Researcher: The target is an Ig-like domain-containing protein from Microbacterium: MLHSIDISQPPPPTAYCVPWVVTRGDRTHPVVMNAGKEAVDFVKVLRSDAQDGRLVDLWGQVLPTETIELCLCDSNVDDVVITIAWFRQRDGLEYVWRFVV

The starting antibody Fv, numbered sequentially along each chain, is: VH: QVQLVQSGAEVKKPGASVKVSCKASGYTFTDNDINWVRQATGQGLEWMGWMYPHNGNTGYAQKFQGRVTMTRNTSISTAYMELSSLRSEDTAVYYCAREKPPSVEPDFFQLDVWGQGTTVTVSS VL: QSVLTQPPSVSAAPGQKVTISCSGSSSLKGFLDVYWYQQLPGTAPKLLIYSNNKRASGIPDRFSGSKSGTSATLGITGLQTGDEADYYCGTTDYSSGIELVFGGGTKLTVL

Computed backbone of the complex, before any changes:
């Protein structure tokens, strides 16, 4: 009897620490760093507030130690949720992480 | 049962190269990064770099960039570290170590299993 | 000239408690993940503590780690003669890439 594998569902992820380190400073210009050992691909950043206003930034590939500064100057930082999505090179899977400032 | 067994001691002249091997057993060799760390006599530990056996990707400490090459042969579960243009200050014990993948926090260098060490002596 | 500073030696009697400090220099970028390694005479290093305060598999609870700011501490209680070793702290330095750096080591003598 052959066992079927449901390839429409991704396998459960092995342990993977998100690579992002956030330096918040004054909270209106947080700096996001890739603190992982590998580049990450197809990085997308979604900023949303309490009214679900969506703004999508495309960062593309982010190298280790590379930093990207966000400008939240026109936002109420207490209401902002940042979502980062990226692909991990080692497994080809998409990952999502959310943070607040 | 997880074990890293390294090649034997080496004596080299200045300007030569050395290649140290590290054979893994008791786990899936391609799952974990292999790191190399050296220790000169009476000195502390010095990290040299990492290598991912699955694809051969590496990251080298800036100090060794251009002189070190880390490779593997996955069919025999063996990692290699080659150091070129040897000098007397390269006299040290060289260790390979397995990196355990992080579980919850950023701890990319959790070196949980070490080889026995390989003494490399560089003398004129 | 390590970016991590440890005392060169510490000593204590059997059964006592000892602490070993590890301080990050101002040039260090990170100090997010602190490791502690034990090196018994003539042997390879052995992981004791990772993630600042988590014990590696098989490490007894008389070994503990803590971190505050740019300083970390390894604590050993119930000191045994078999604990006589060199102890190294380590961390990831983000200053010029992603690099593991070690302190200069602390020789523990059990008297």
């Amino acid at each position: 009897m052959l066992h079927s594998i449901d390839i429409s569902q991704p396998p459960p992820p092995t342990a993977y620490c998100v690579p992002w380190v956030v330096t918040r400073g004054d909270r209106t210009h947080p700096v996001v760093m890739n603190a992982g050992k590998e580049a990450v691909d197809f990085v997308k950043v979604l900023r949303s507030d309490a009214q679900d206003g969506r703004l999508v930034d495309l960062w593309g590939q982010v190298l280790p130690t590379e930093t990207i500064e966000l400008c939240l100057c026109d936002s109420n930082v207490d209401d902002v949720v940042i979502t980062i999505a990226w692909f991990r090179q080692r497994d080809g899977l998409e990952y999502v992480w959310r943070f607040v400032v | 049962q997880v074990q890293l067994v390294q090649s034997g001691a080496e004596v080299k002249k200045p300007g030569a190269s050395v290649k140290v091997s590290c054979k893994a057993s008791g786990y899936t060799f391609t799952d974990n990064d292999i790191n190399w760390v050296r220790q000169a006599t009476g000195q502390g530990l010095e990290w040299m770099g990492w290598m991912y056996p699955h694809n051969g990707n590496t990251g080298y400490a800036q100090k060794f960039q251009g002189r070190v090459t880390m490779t593997r042969n996955t069919s025999i579960s063996t990692a290699y570290m080659e150091l070129s243009s040897l000098r007397s200050e390269d006299t040290a014990v060289y260790y390979c170590a397995r990196e355990k993948p992080p579980s919850v926090e950023p701890d990319f260098f959790q070196l949980d299993v070490w080889g026995q060490g390989t003494t490399v002596t560089v003398s004129s | 000239q390590s970016v991590l500073t440890q005392p060169p030696s510490v000593s204590a009697a059997p059964g006592q408690k000892v602490t070993i400090s590890c301080s990050g220099s101002s040039s260090l970028k990170g100090f997010l993940d602190v490791y502690w390694y034990q090196q018994l005479p003539g042997t390879a290093p052995k992981l004791l503590i990772y993630s600042n305060n988590k014990r590696a598999s098989g490490i007894p609870d008389r070994f503990s780690g803590s971190k505050s700011g740019t300083s970390a501490t390894l604590g050993i209680t119930g000191l045994q003669t078999g604990d006589e070793a060199d102890y190294y702290c380590g961390t990831t330095d983000y200053s010029s890439g992603i690099e593991l750096v070690f302190g200069g080591g602390t020789k523990l003598t059990v008297l």

Modeller: Every structure and outcome here comes from a computed prediction, with nothing measured in an assay.

Researcher: What happens with heavy Y52W in CDR-H2 and light Y94W in CDR-L3?

Modeller: The mutant ranks worse, so the start remains the parent. There, heavy Y52 rests against target R90, and light Y94 against target M33 and A35. Tryptophan may be too bulky at either site, but the mutant has no reliable pose to check.

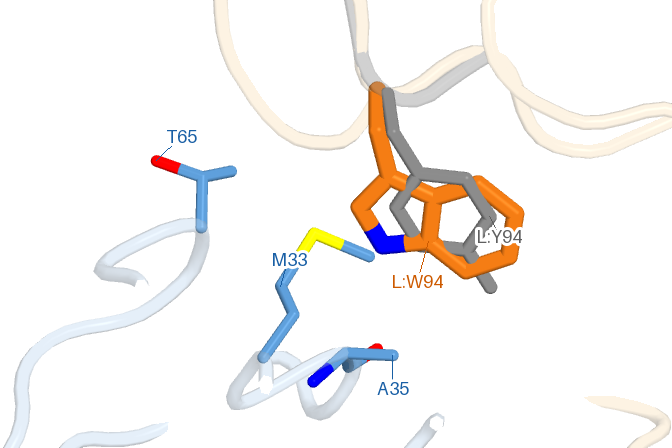
Light Y94W laid onto the parent's pose by target M33, A35 and T65, with the old side chain gray, the new orange and the target blue. Here and below, any dashes link polar atoms that lie close in one sampled model; only those that persist from model to model count as bonds in the text.

Researcher: And heavy F109D, in CDR-H3?

Modeller: The ranking hardly moves, and the parent stays. A salt bridge to target K37 replaces packing against it, perhaps an even trade. Heavy F108 and light I98 also lose target G36.

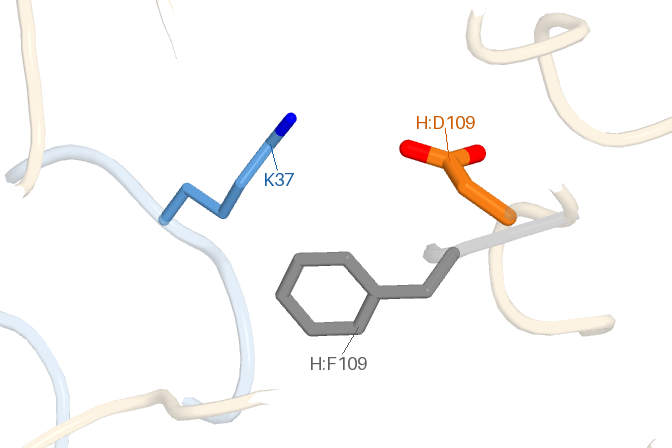
Heavy F109D beside target K37.

Researcher: What about heavy S103T with heavy F108L, in the same loop?

Modeller: This pair is predicted to stabilize the complex and becomes the parent. Heavy T103 grazes target Y16 and C17, where serine has no steady contact. Heavy L108 keeps target K37 but, like light I98, loses target G36. These contacts don't explain the gain.

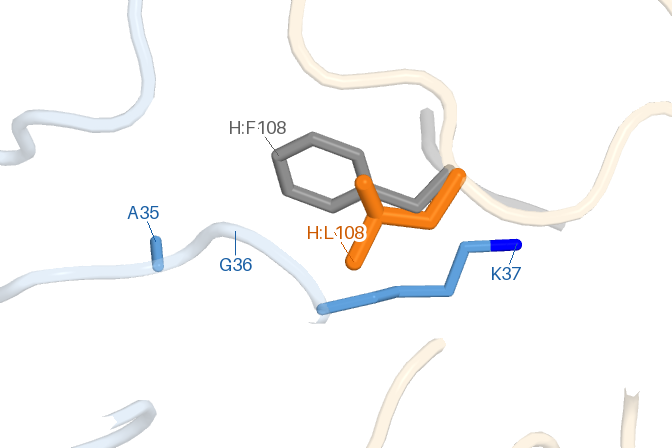
Heavy F108L with target A35, G36 and K37.

Researcher: How do heavy W50H, in CDR-H2, and heavy E99W, in CDR-H3, fare?

Modeller: They rank far worse. In the parent, heavy W50 lies against target K37 and E38, while heavy E99 pairs with that lysine's charge. The mutant cannot be placed with confidence, plausibly because the lysine loses both a broad ring and an acid.

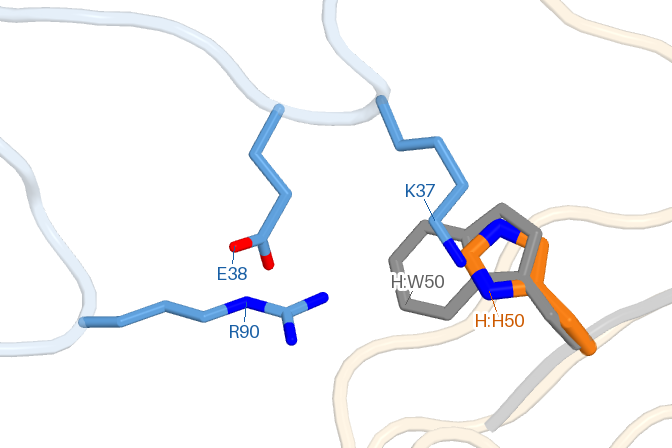
Heavy W50H laid onto the parent's pose by target K37, E38 and R90.

Researcher: What about heavy Y52D with heavy V104E, in CDR-H3?

Modeller: They rank about level with the parent and are not kept. Heavy D52 forms a salt bridge to target R90, but heavy D33 loses its own, so one acid may simply replace another. Heavy H54 gains target R90, and heavy P106 gains target V21 and A35. Heavy 104 only brushes target C17 either way.

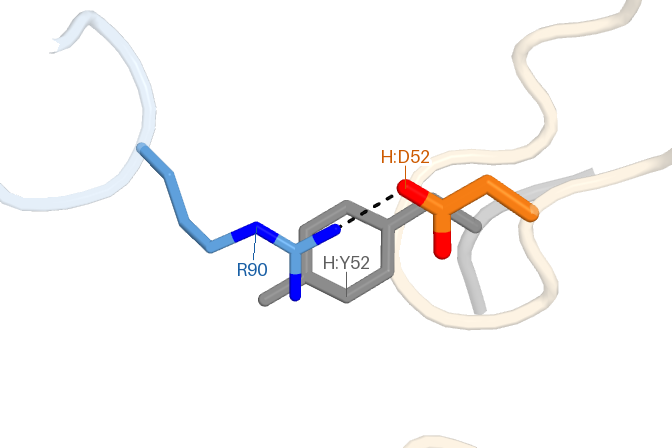
Heavy Y52D beside target R90.

Researcher: And heavy P106L alone, in CDR-H3?

Modeller: It ranks better and is carried forward. Proline packs against target C17, while leucine also reaches target P19 and A35. Its longer, branched side chain seems to cover this nonpolar patch more fully.

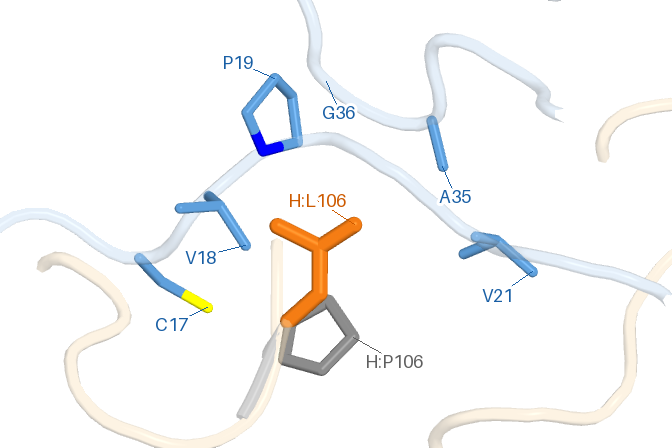
Heavy P106L with target C17, P19 and A35.

Researcher: What do light Y94M and light I98L do in CDR-L3?

Modeller: They are predicted to destabilize the complex. Light M94 still meets target M33 and A35 but loses the hydrogen bond to the latter's backbone. Light L98 keeps target K37, P64 and T65 and adds A35 and G36. The extra packing may not repay the lost bond.

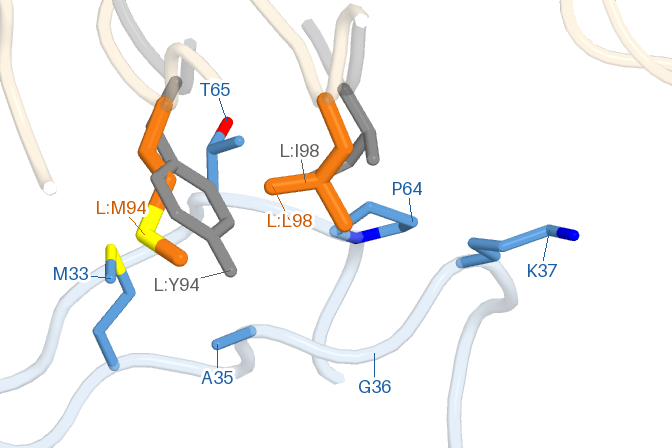
Light Y94M and I98L with target M33, A35, K37 and T65.

Researcher: And light Y94R with light I98V?

Modeller: This mutant ranks better and becomes the parent. Light R94 retains the tyrosine's packing and backbone hydrogen bond and adds target T65, probably because arginine combines reach with hydrogen-bond donors. The smaller light V98 keeps only target K37. Heavy L108 moves from target K37 to G36, heavy F109 leaves target K37, and light L32 leaves target V21. Neither change can be credited alone.

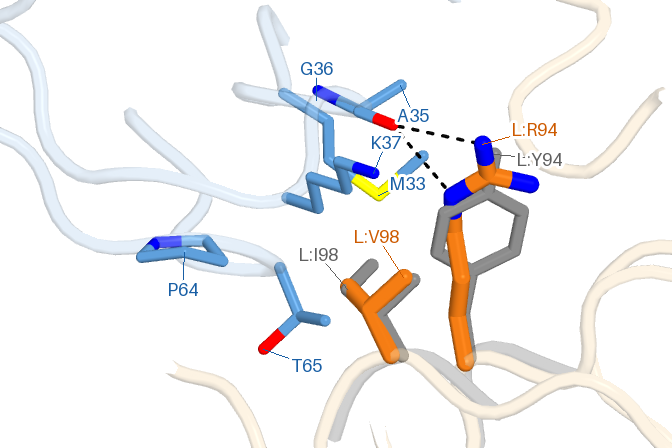
Light Y94R and I98V with target M33, A35, K37 and T65.

Researcher: What about heavy W50M with heavy E99Q?

Modeller: A large destabilization is predicted, with no dependable pose. Glutamine has roughly glutamate's shape but cannot form its salt bridge to target K37, and methionine lacks the flat ring that covers target K37 and E38. Either loss could be responsible.

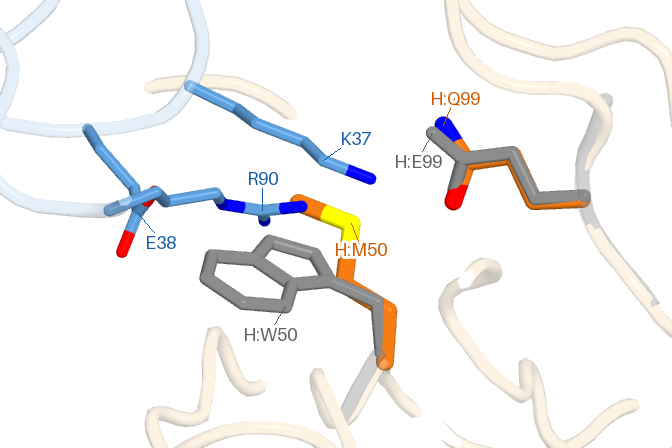
Heavy W50M and E99Q laid onto the parent's pose by target K37, E38 and R90.

Researcher: And heavy L106A with light R94G?

Modeller: The mutant ranks far worse. Heavy A106 leaves target P19 and A35 and just grazes C17. Light G94 loses target M33, A35 and the hydrogen bond, and scarcely reaches T65. Heavy L108 and F109 regain target K37, apparently too little to replace the trimmed side chains.

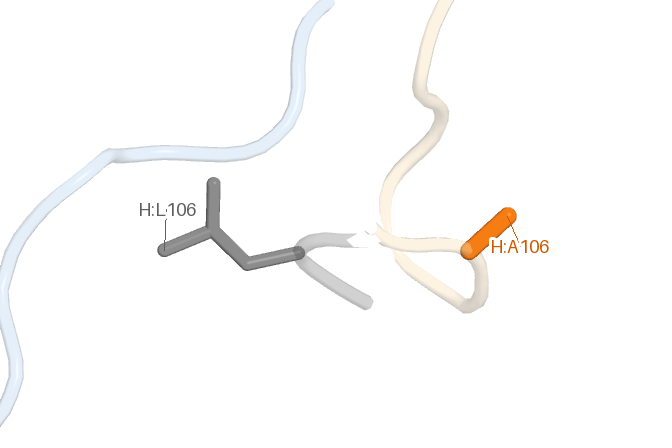
Close-up of heavy L106A.

Researcher: What does light L32I do in CDR-L1?

Modeller: It leaves the ranking essentially unchanged, so the parent stays. Leucine has no steady contact here, and isoleucine only skims target V21, suggesting a peripheral position.

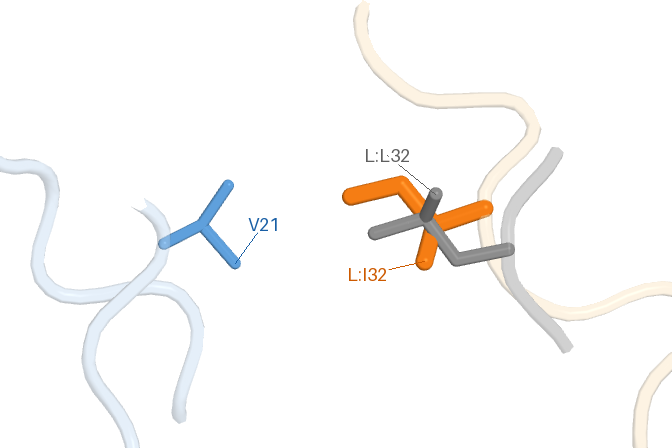
Light L32I beside target V21.

Researcher: And heavy L106Y?

Modeller: It ranks worse. Tyrosine gives up target C17, P19 and A35 for V21, and the pose shifts, bringing heavy E105 against target P19, W20 and V21. The large, rigid ring probably fits poorly where leucine sits.

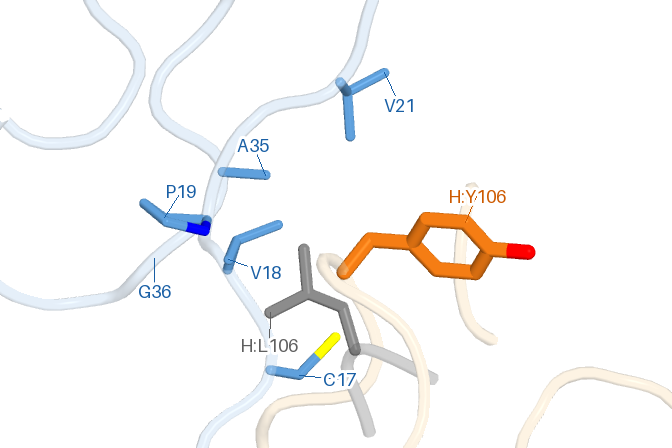
Heavy L106Y with target C17, P19, V21 and A35.

Researcher: What if heavy L106Y comes with heavy P101W, also in CDR-H3?

Modeller: Together they rank far worse than the parent. Heavy W101 packs against target P13 and A15, where proline only brushes A15. But the pose shifts again, with heavy E105 against target P19 and V21, and heavy Y106 hardly reaching V21. Tryptophan appears to add to the penalty despite its new contacts.

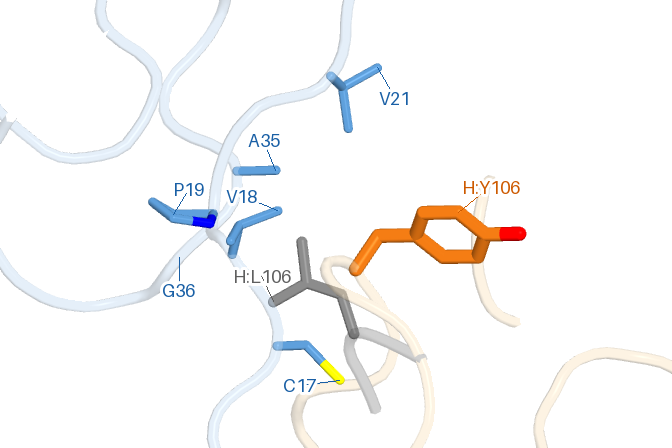
Heavy L106Y near target C17, P19, V21 and A35.

Researcher: How about heavy D33I, in CDR-H1, with light R94D?

Modeller: They are predicted to destabilize the complex greatly, and no trustworthy pose emerges. Isoleucine cannot make heavy D33's salt bridges to target K37 and R90. At light 94, aspartate lacks arginine's donors and is probably too short to span target M33, A35 and T65.

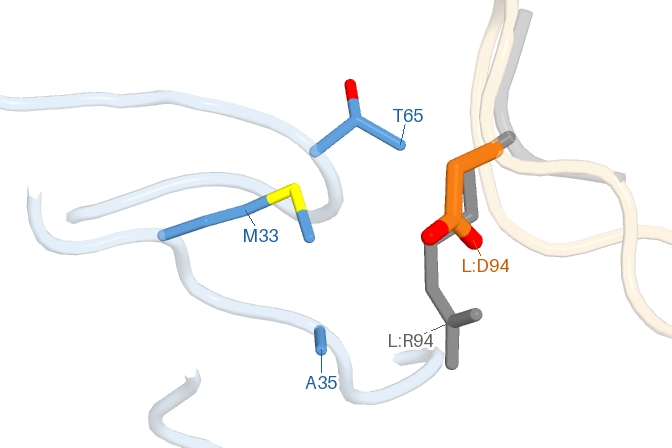
Light R94D laid onto the parent's pose by target M33, A35 and T65.

Researcher: And heavy W50E with heavy P102M, in CDR-H3?

Modeller: That pair ranks far worse. Heavy E50 gains a salt bridge to target K37 but loses target E38, and heavy D33 loses its bridge to the lysine. Heavy L108 gains packing and a backbone hydrogen bond there, while heavy M102 meets target C17 as proline does. Another acid may merely compete for the lysine, though the methionine could share the blame.

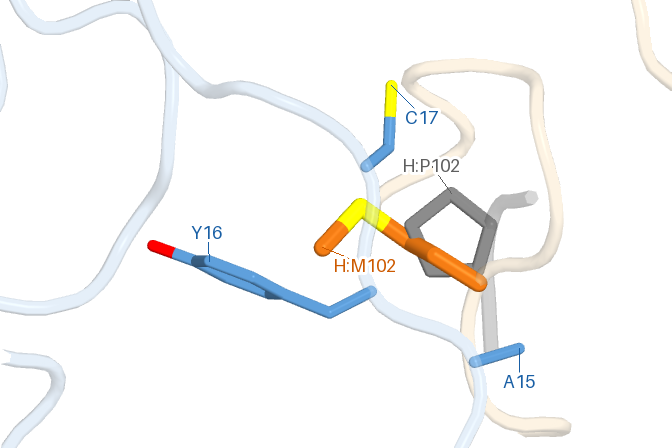
Heavy P102M with target A15, Y16 and C17.

Researcher: What about heavy Y52D with heavy L106P?

Modeller: The prediction is a large destabilization. In a shifted pose, proline loses leucine's packing and only grazes target V21 and A35. Heavy D52 again takes over heavy D33's bridge to target R90, but now sits near the like-charged target E38, which heavy W50 leaves. New contacts from heavy T30 and H54 to target R90 apparently don't compensate.

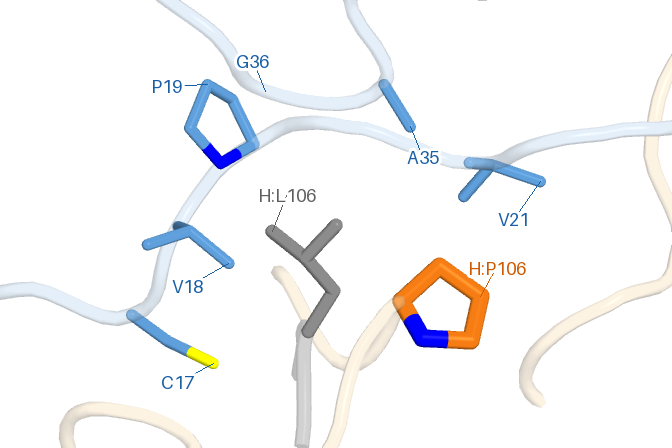
Heavy L106P with target C17, P19, V21 and A35.

Researcher: And heavy E99D with heavy L106P?

Modeller: This mutant ranks worse. The shorter acid still bridges to target K37, which heavy L108 and F109 also regain. Heavy P106 keeps only a faint touch on target C17, and heavy P102 loses that residue. Lost nonpolar packing is the likelier cause, given leucine's earlier advantage over proline.

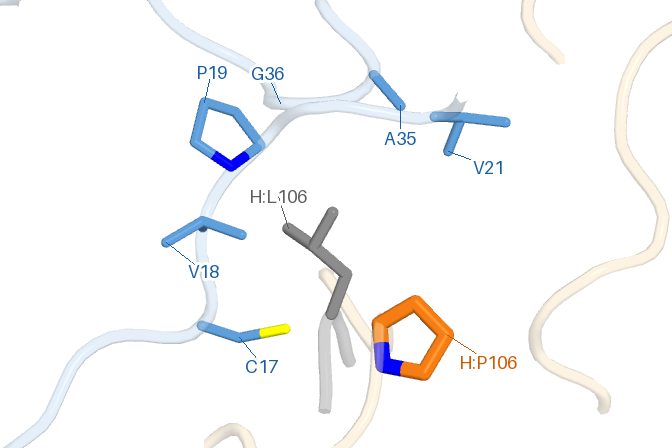
Heavy L106P near target C17, P19 and A35.

Researcher: What do heavy P102Y and heavy L108S do?

Modeller: They rank far worse. Heavy Y102 still lies against target C17, while heavy S108 loses target G36 and only brushes K37. Crowding by tyrosine or the loss of leucine's nonpolar bulk may matter, but these modest contact differences don't explain so large a drop.

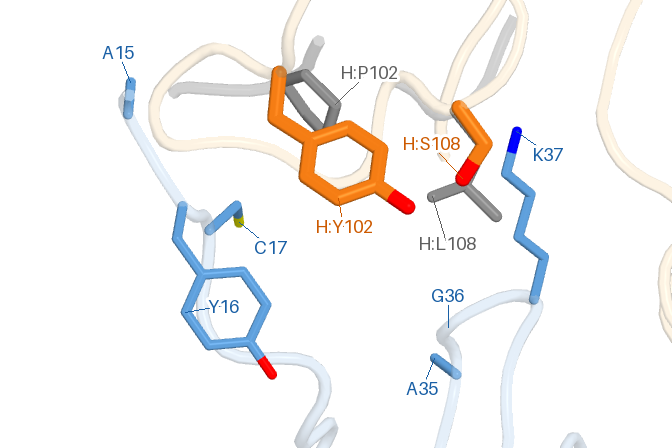
Heavy P102Y and L108S with target C17, G36 and K37.

Researcher: Which design ranks best overall?

Modeller: The one carrying heavy S103T, P106L and F108L with light Y94R and I98V. It ranks far better than the start, and its interface is predicted with confidence. Its sequence is: VH: QVQLVQSGAEVKKPGASVKVSCKASGYTFTDNDINWVRQATGQGLEWMGWMYPHNGNTGYAQKFQGRVTMTRNTSISTAYMELSSLRSEDTAVYYCAREKPPTVELDLFQLDVWGQGTTVTVSS VL: QSVLTQPPSVSAAPGQKVTISCSGSSSLKGFLDVYWYQQLPGTAPKLLIYSNNKRASGIPDRFSGSKSGTSATLGITGLQTGDEADYYCGTTDRSSGVELVFGGGTKLTVL

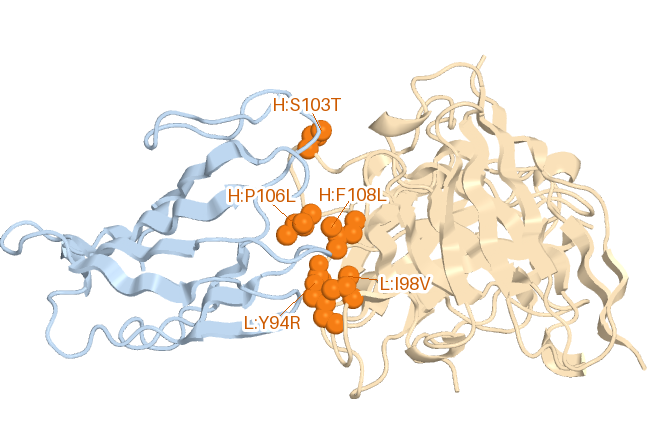
The whole final complex, with the target pale blue, the binder pale orange and side chains that differ from the start as orange spheres.

Researcher: What does this target want from a binder?

Modeller: The predictions favor acids at heavy 33 and 99 around target K37, with heavy D33 also bridging to target R90. Heavy W50 covers target K37 and E38, heavy N57 hydrogen-bonds to that glutamate, and heavy Y52 rests on target R90.

They also favor moderately sized nonpolar side chains along the target's loops. The clearest case is leucine at heavy 106, against target C17, P19 and A35, accompanied by heavy P102, heavy L108 and light V98. Light 94 appears to suit a long side chain that can pack on target M33 and hydrogen-bond to the backbone of target A35.

They argue against proline or tyrosine at heavy 106, very short residues at light 94, and removing the acids or tryptophan around target K37. Extra acids near target K37 or R90 bring no predicted gain. Most of these preferences rest on paired changes, so they are less certain than the one for heavy L106.